Minibinder variants against a Desulfovibrionaceae polyketide cyclase

A tryptophan on a helix stands out at this site on the target, a polyketide cyclase from Desulfovibrionaceae (possibly one domain of it). The site also offers a phenylalanine, leucines, prolines and several arginines.

Target sequence: MVQFDLVTLWRIGSGLTEVWDAITRPASWPQWWRGLEVAEELDRGRADGIGNRQRFQWKGALPYRLTTELTIRRIDPLSMIQGEASGDVTGTGTWRFACADGITLVHHEWRVRATAPRLKFLASVARPLVCWNHGRIMAWGAQGLARHLGATCLRVERRTTA

Starting binder, 90 residues: MEKEPELAYWSKKKKEFVELDEDDMDLINESFDEYFKLFNKYGLEELKDKDKFYEYMSKTKVGKKMIKKGFQKGDSFYLGDEEPFNLLGY

Computed backbone of the complex, before any changes:
Amino acid sequence: MVQFDLVTLWRIGSGLTEVWDAITRPASWPQWWRGLEVAEELDRGRADGIGNRQRFQWKGALPYRLTTELTIRRIDPLSMIQGEASGDVTGTGTWRFACADGITLVHHEWRVRATAPRLKFLASVARPLVCWNHGRIMAWGAQGLARHLGATCLRVERRTTA
Amino acid sequence: MEKEPELAYWSKKKKEFVELDEDDMDLINESFDEYFKLFNKYGLEELKDKDKFYEYMSKTKVGKKMIKKGFQKGDSFYLGDEEPFNLLGY
Repeated sequence: MVQFDLVTLWRIGSGLTEVWDAITRPASWPQWWRGLEVAEELDRGRADGIGNRQRFQWKGALPYRLTTELTIRRIDPLSMIQGEASGDVTGTGTWRFACADGITLVHHEWRVRATAPRLKFLASVARPLVCWNHGRIMAWGAQGLARHLGATCLRVERRTTA
Repeated sequence: MEKEPELAYWSKKKKEFVELDEDDMDLINESFDEYFKLFNKYGLEELKDKDKFYEYMSKTKVGKKMIKKGFQKGDSFYLGDEEPFNLLGY
């Protein structure tokens, strides 16, 4: 059962392949994603990327850290990549991609529940701050990706499901 | 390009949004220290009760600073289009 269903949409002024390549190489995210302190590959997985397992440590705008692992379960090239989340949370992360008029649309859905005791507590008493912090991290990702690709971050939109 | 939503609160007394300054951000950071202290002392089940959470938070040093600065029971922070919330547990 999920506590968070957080959706972010990025509009990046770069081509689909360039955006796809950057997002599907998580070991390189610390080079451009503000707030990502650690990215460590734990398991390379199969040659097609299924089973790749990456550990992340995040520090957003608020004074706590989040450690997550993503294990890739599904890849639809240039269209979608979905991973199973574990660590301080449990659930799924799904990236979807489309391109229109030279702009790549990146849709990210974070469907998780807290498993770490401190995060469980914050989710119960300060949920909007947790959601806001996620949004900051995602906004930093869009801005960093655009700069990394020499492109413009045209828009970041967020939606929180209550 | 639209700006990213910023953290602010709605002042019922002033009938306007009040942007957070550097001192407000310090209070937010201090409030997390108090949140975790209360969690360790009372546990989640006690603190899910909003009246008790407010009672305990309002008695802390940081809670008193928030009330003096104009945060009141029932006042909410607004995060652009996000759901409002209250640092004092309301």

Initially, binder helix 1 lies against target Phe121, Leu122 and the Leu62–Tyr64 loop, while binder strand 3 meets the tryptophan, Trp132. All structures and outcomes here are computed predictions, and binding has not been measured. Each variant is made from, and compared with, the best design so far, called the template.

1. N40D replaces an asparagine in binder helix 1 that has no lasting contact with the target. Predicted affinity increases, and the variant becomes the template. Asp40 forms a salt bridge with target Arg118, and binder Phe53 now meets target Phe121. The new charge pair is the likely source of the gain.

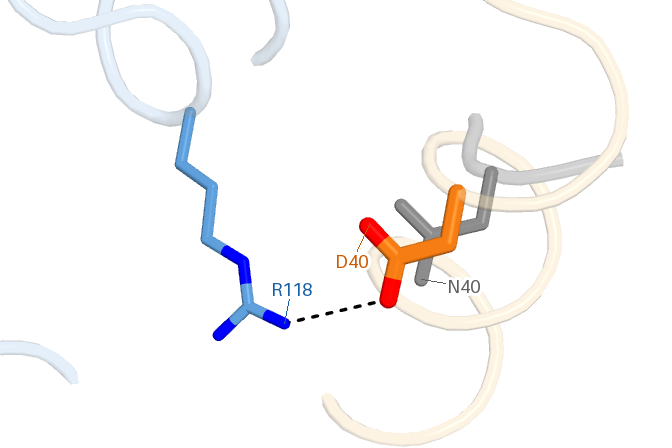
N40D beside target Arg118, with the old side chain gray, the new one orange and the target blue. These views use one predicted model apiece and draw its polar contacts as dashes; the text goes by what most predictions agree on, which may be fewer bonds.

2. L47P changes a helix 2 leucine that rests on target Phe121. The substitution is predicted to be severely damaging. The binder can no longer be placed reliably on the target. Proline lacks a backbone amide hydrogen, so it probably disturbs the helix as well as removing a hydrophobic contact.

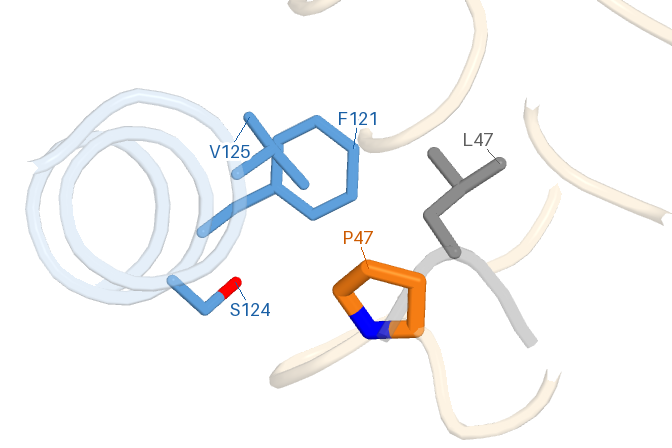
L47P with target Phe121, Ser124 and Val125.

3. F36L/E46K/I67K alters helix 1 Phe36, which lies against target Arg118 and Leu122, and two residues in helices 2 and 4 without stable target contacts. The variant underperforms in silico. No dependable binding arrangement emerges. Losing the aromatic ring may be responsible, but the two lysines cannot be excluded.

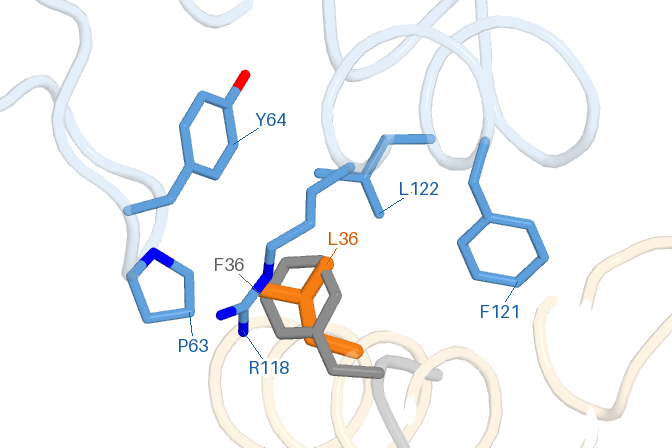
F36L with target Tyr64, Arg118, Phe121 and Leu122.

4. F39W/D40Y/L44V changes three binder residues: helix 1 Phe39 touches target Pro117, Arg118 and Phe121, Asp40 pairs with Arg118, and helix 2 Leu44 meets Phe121. Predicted affinity decreases sharply. The binder's placement is uncertain. Tyrosine cannot keep the salt bridge and tryptophan may be too bulky, though these effects cannot be separated.

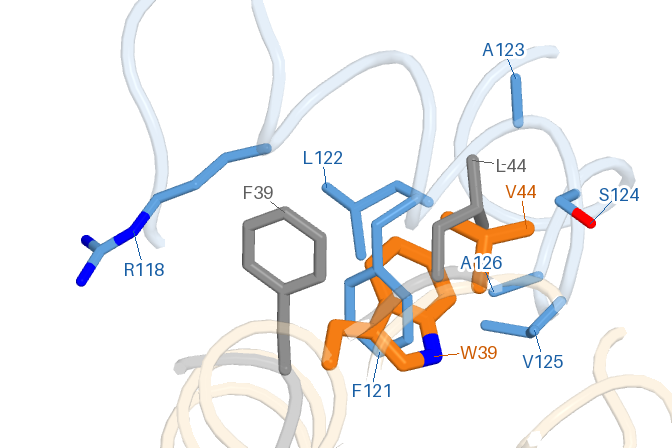
F39W and L44V, overlaid on the template's pose, near target Arg118, Phe121 and Leu122.

5. N29S/Y35L/F39W lies entirely in helix 1, where Asn29 grazes target Pro63, Tyr35 meets target Phe121, and Phe39 covers target Pro117, Arg118 and Phe121. The combination is predicted to be highly damaging. Again there is no trustworthy pose. F39W is shared with variant 4, which casts suspicion on the larger ring without isolating it.

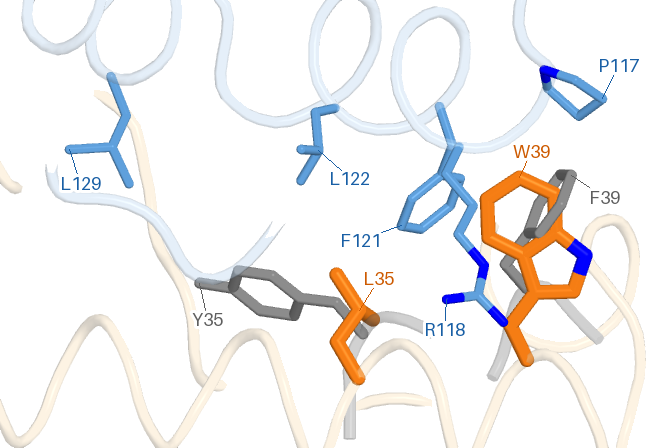
F39W and Y35L with target Pro117, Arg118, Phe121 and Leu122.

6. L7Y/F32V/L44A replaces strand 1 Leu7, which touches target Trp132; helix 1 Phe32, which touches target Leu62, Pro63, Tyr64, Leu122 and Leu129; and Leu44, which touches target Phe121. The variant outperforms the template by a wide margin in silico and replaces it. Tyr7 lies against Trp132 and adds a hydrogen bond to it, Val32 keeps Pro63 and Leu122, and Ala44 has no steady partner. Binder Met25, Ile28 and Asp33 now reach target Trp132, Leu129 and Pro63, respectively, while binder Glu4, Tyr35 and Glu82 lose their respective links to target Arg136, Phe121 and Thr160. The hydrogen bond may help, and the smaller valine may let helix 1 settle closer, but the gain belongs to the set.

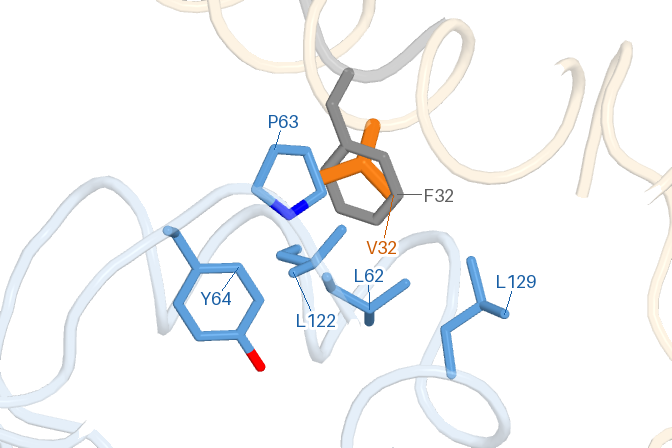
F32V with target Leu62, Pro63, Tyr64, Leu122 and Leu129.

7. L79E puts a carboxylate on strand 3, where leucine leans on target Trp132. Predicted affinity decreases steeply. Glu79 still touches Trp132, hydrogen-bonds to it and forms a salt bridge with target Arg158, while binder Glu82 loses Trp132. The new polar bonds probably fail to repay the cost of stripping water from a charge at a hydrophobic position.

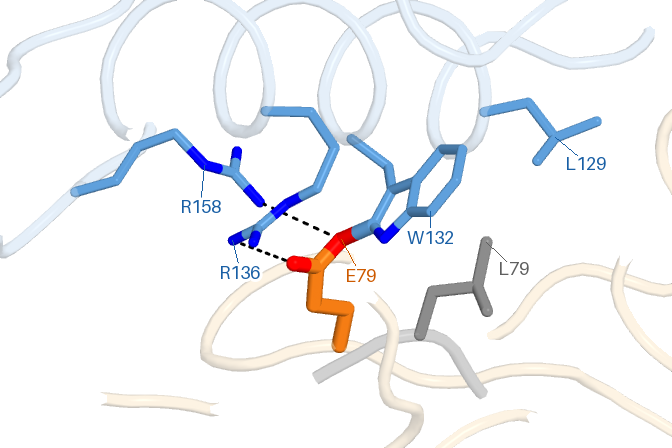
L79E with target Leu129, Trp132, Arg136 and Arg158.

8. I28L/N29I/F36L changes helix 1, where Ile28 meets target Leu129, Asn29 meets target Pro63, and Phe36 meets target Tyr64, Arg118 and Leu122. The set is predicted to be damaging. Leu28 only skims Leu129, Ile29 reaches target Leu62 and Trp132, and Leu36 keeps the ring's partners. Binder Val32 and Tyr35 gain contacts, but Glu82 leaves target Cys131 and Trp132. Looser packing at positions 28 and 36 may outweigh the additions.

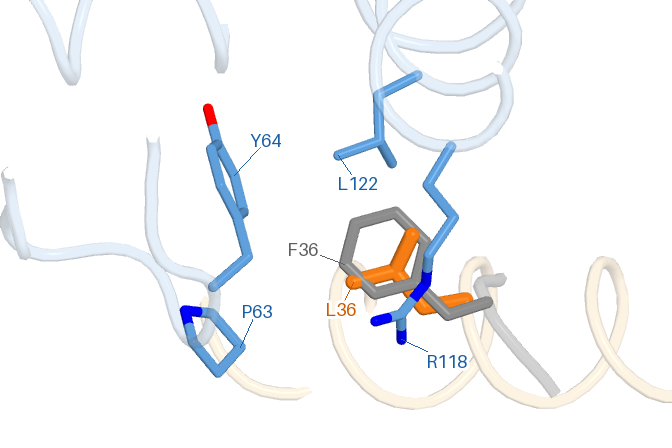
F36L with target Pro63, Tyr64, Arg118 and Leu122.

9. N29D/E82D/F85N alters Asn29, beside target Pro63, and two binder loop residues. Glu82 touches target Cys131 and Trp132 and pairs with Arg158, while Phe85 covers target Pro128 and Leu129. In silico, the variant underperforms badly. Asp29 keeps Pro63, the shorter Asp82 disengages, and Asn85 touches Pro128 and hydrogen-bonds to the Leu129 backbone. That bond seems a poor exchange for aromatic packing and a salt bridge.

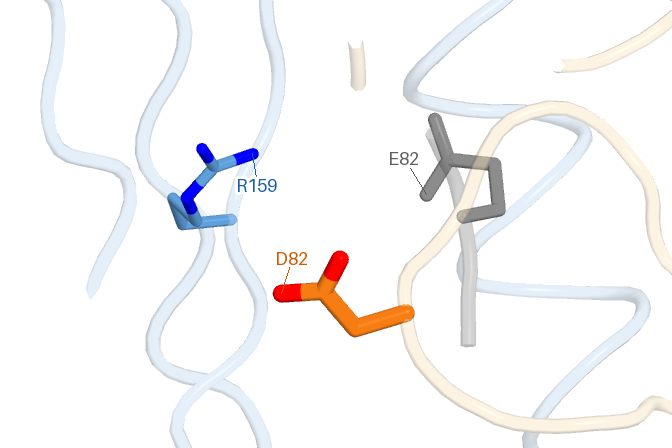
E82D near target Arg159, with the template overlaid on the variant's pose.

10. N29I/Y35L/Q72E replaces Asn29, on target Pro63; Tyr35, now on target Leu122; and loop residue Gln72, which has no steady partner. The combination is predicted to be advantageous and becomes the template. Ile29 spans target Leu62 and Trp132, Leu35 makes only glancing contacts, and Glu72 remains unengaged. Binder Val32 gains target Leu62, Leu79 gains target Leu129, and Glu83 pairs with target Arg127, although binder Glu82 and Tyr90 lose target Trp132 and Val125, respectively. Isoleucine plausibly suits its nonpolar neighbors, but variant 8 shows that it does not guarantee a gain.

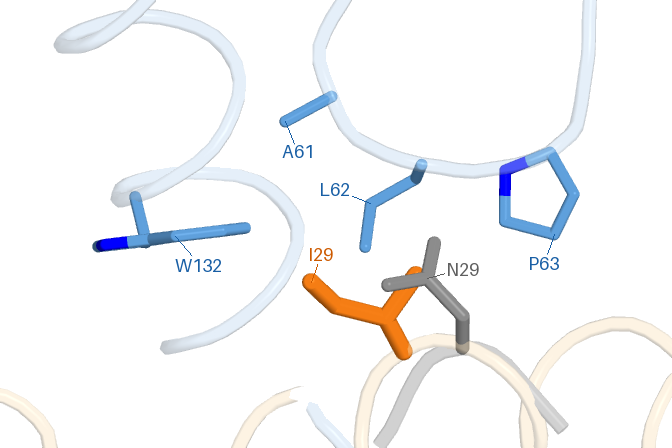
N29I with target Ala61, Leu62, Pro63 and Trp132.

11. A44K/Y78K/E83D changes Ala44, which brushes target Phe121; strand 3 Tyr78, which has no stable target contact; and loop residue Glu83, which lies on target Arg127 and Pro128 and pairs with the arginine. Predicted affinity decreases. Neither lysine engages the target, and Asp83 loses the salt bridge and scarcely reaches Pro128. Binder Ile29 also loses target Trp132, and Leu79 loses target Leu129. Aspartate may be too short here, though the lysines could contribute.

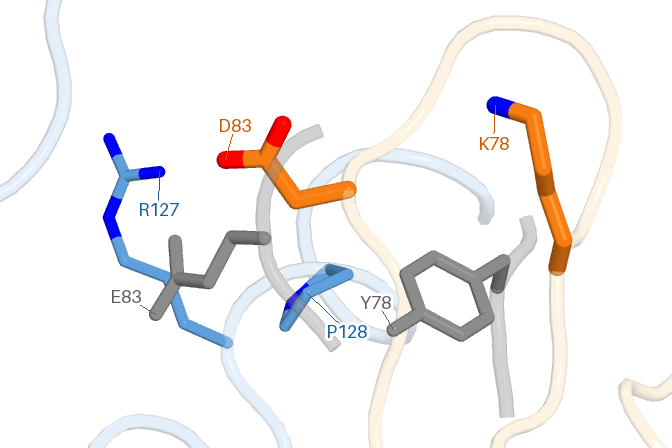
E83D and Y78K with target Arg127 and Pro128.

12. L35W enlarges a helix 1 residue in light contact with target Phe121, Leu122 and Val125. The variant underperforms in silico. Trp35 presses against target Leu122, Val125, Ala126 and Leu129, but binder Val32 loses target Leu62. The bulky indole may gain its contacts by nudging the helix out of a better position.

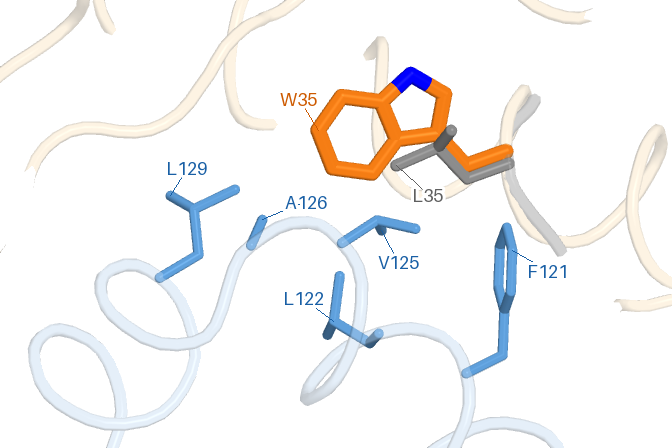
L35W with target Leu122, Val125, Ala126 and Leu129.

13. F36Y adds a hydroxyl to the ring that meets target Tyr64, Arg118 and Leu122. It is predicted to be tolerated, with about the same affinity, and the template keeps phenylalanine. Tyr36 has the same partners, suggesting that the ring does the work and the hydroxyl adds little.

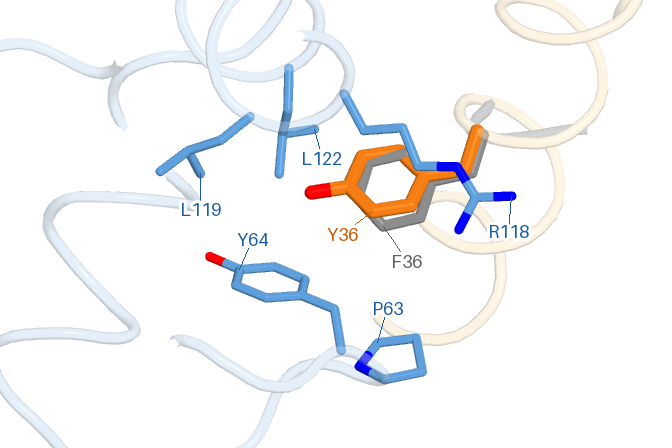
F36Y with target Tyr64, Arg118 and Leu122.

14. I28L/V32S/D40S alters helix 1 at Ile28, on target Leu129; Val32, on target Leu62, Pro63, Tyr64 and Leu122; and Asp40, paired with target Arg118. The set is predicted to be damaging. Leu28 again only grazes Leu129, Ser32 loses Pro63 and Tyr64, and Ser40 gives up the salt bridge. Binder Leu35 sits more firmly on target Phe121, Leu122 and Val125, apparently without compensating. Any of the three losses could matter.

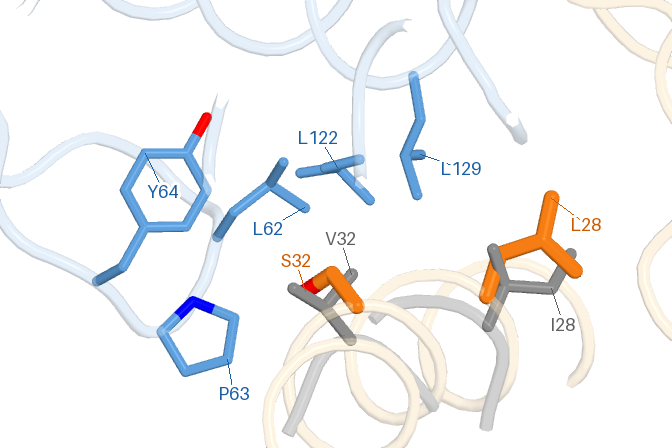
V32S and I28L with target Leu62, Pro63, Tyr64, Leu122 and Leu129.

15. M1E/E46K/D81N changes N-terminal Met1 and helix 2 Glu46, neither now in steady target contact, and loop residue Asp81, which pairs with target Arg158. Predicted affinity is essentially unchanged, and the template stays. Glu1 and Lys46 remain unengaged, while Asn81 loses the salt bridge and just brushes target Thr160. That charge pair appears dispensable, unless the other substitutions offset its loss.

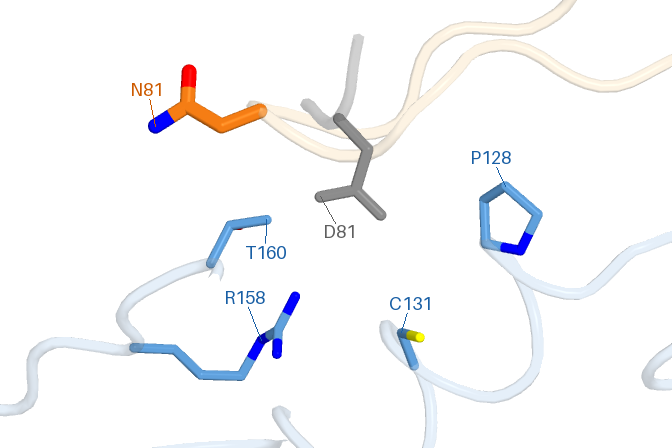
D81N with target Pro128, Cys131, Arg158 and Thr160.

The best design is variant 10, which carries L7Y/N29I/F32V/Y35L/N40D/L44A/Q72E. It far outperforms the starting binder in silico, and its interface is predicted with confidence.

Final sequence: MEKEPEYAYWSKKKKEFVELDEDDMDLIIESVDELFKLFDKYGAEELKDKDKFYEYMSKTKVGKKMIKKGFEKGDSFYLGDEEPFNLLGY

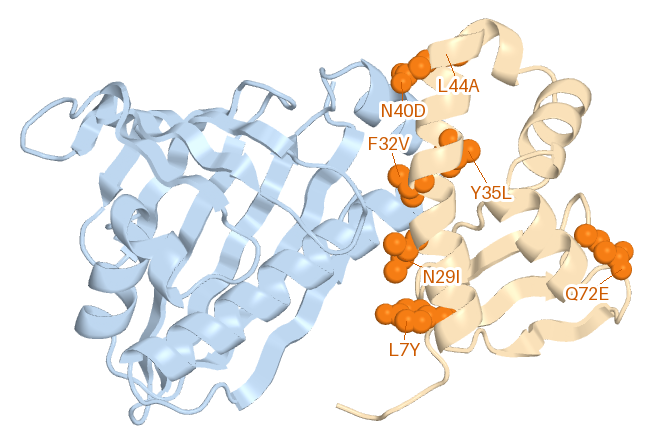
The final complex, with the target pale blue, the binder pale orange and side chains that differ from the start as orange spheres.

The predictions favor a well-fitted hydrophobic face flanked by acidic residues. Target Trp132 is met by binder Tyr7, with its hydrogen bond, and by nonpolar Met25, Ile29 and Leu79. Along helix 1, the preferred combination has isoleucine at 28 against target Leu129, compact valine at 32 against the target's Leu62–Tyr64 loop, and phenylalanine or tyrosine at 36. Binder Phe39 and Leu47 cover target Phe121, and binder Phe85 covers target Pro128 and Leu129. Aspartate at 40 and glutamate at 83 pair with target Arg118 and Arg127, respectively.

Single substitutions argue against proline at binder position 47, a carboxylate at 79 and tryptophan at 35. Combined substitutions argue, less directly, against tryptophan at 39, leucine at 28 or 36, small polar residues at 32 or 85, and shorter acids at 82 or 83. Extra contacts alone do not ensure higher predicted affinity: the predictions favor side chains whose size and polarity match the surface they face.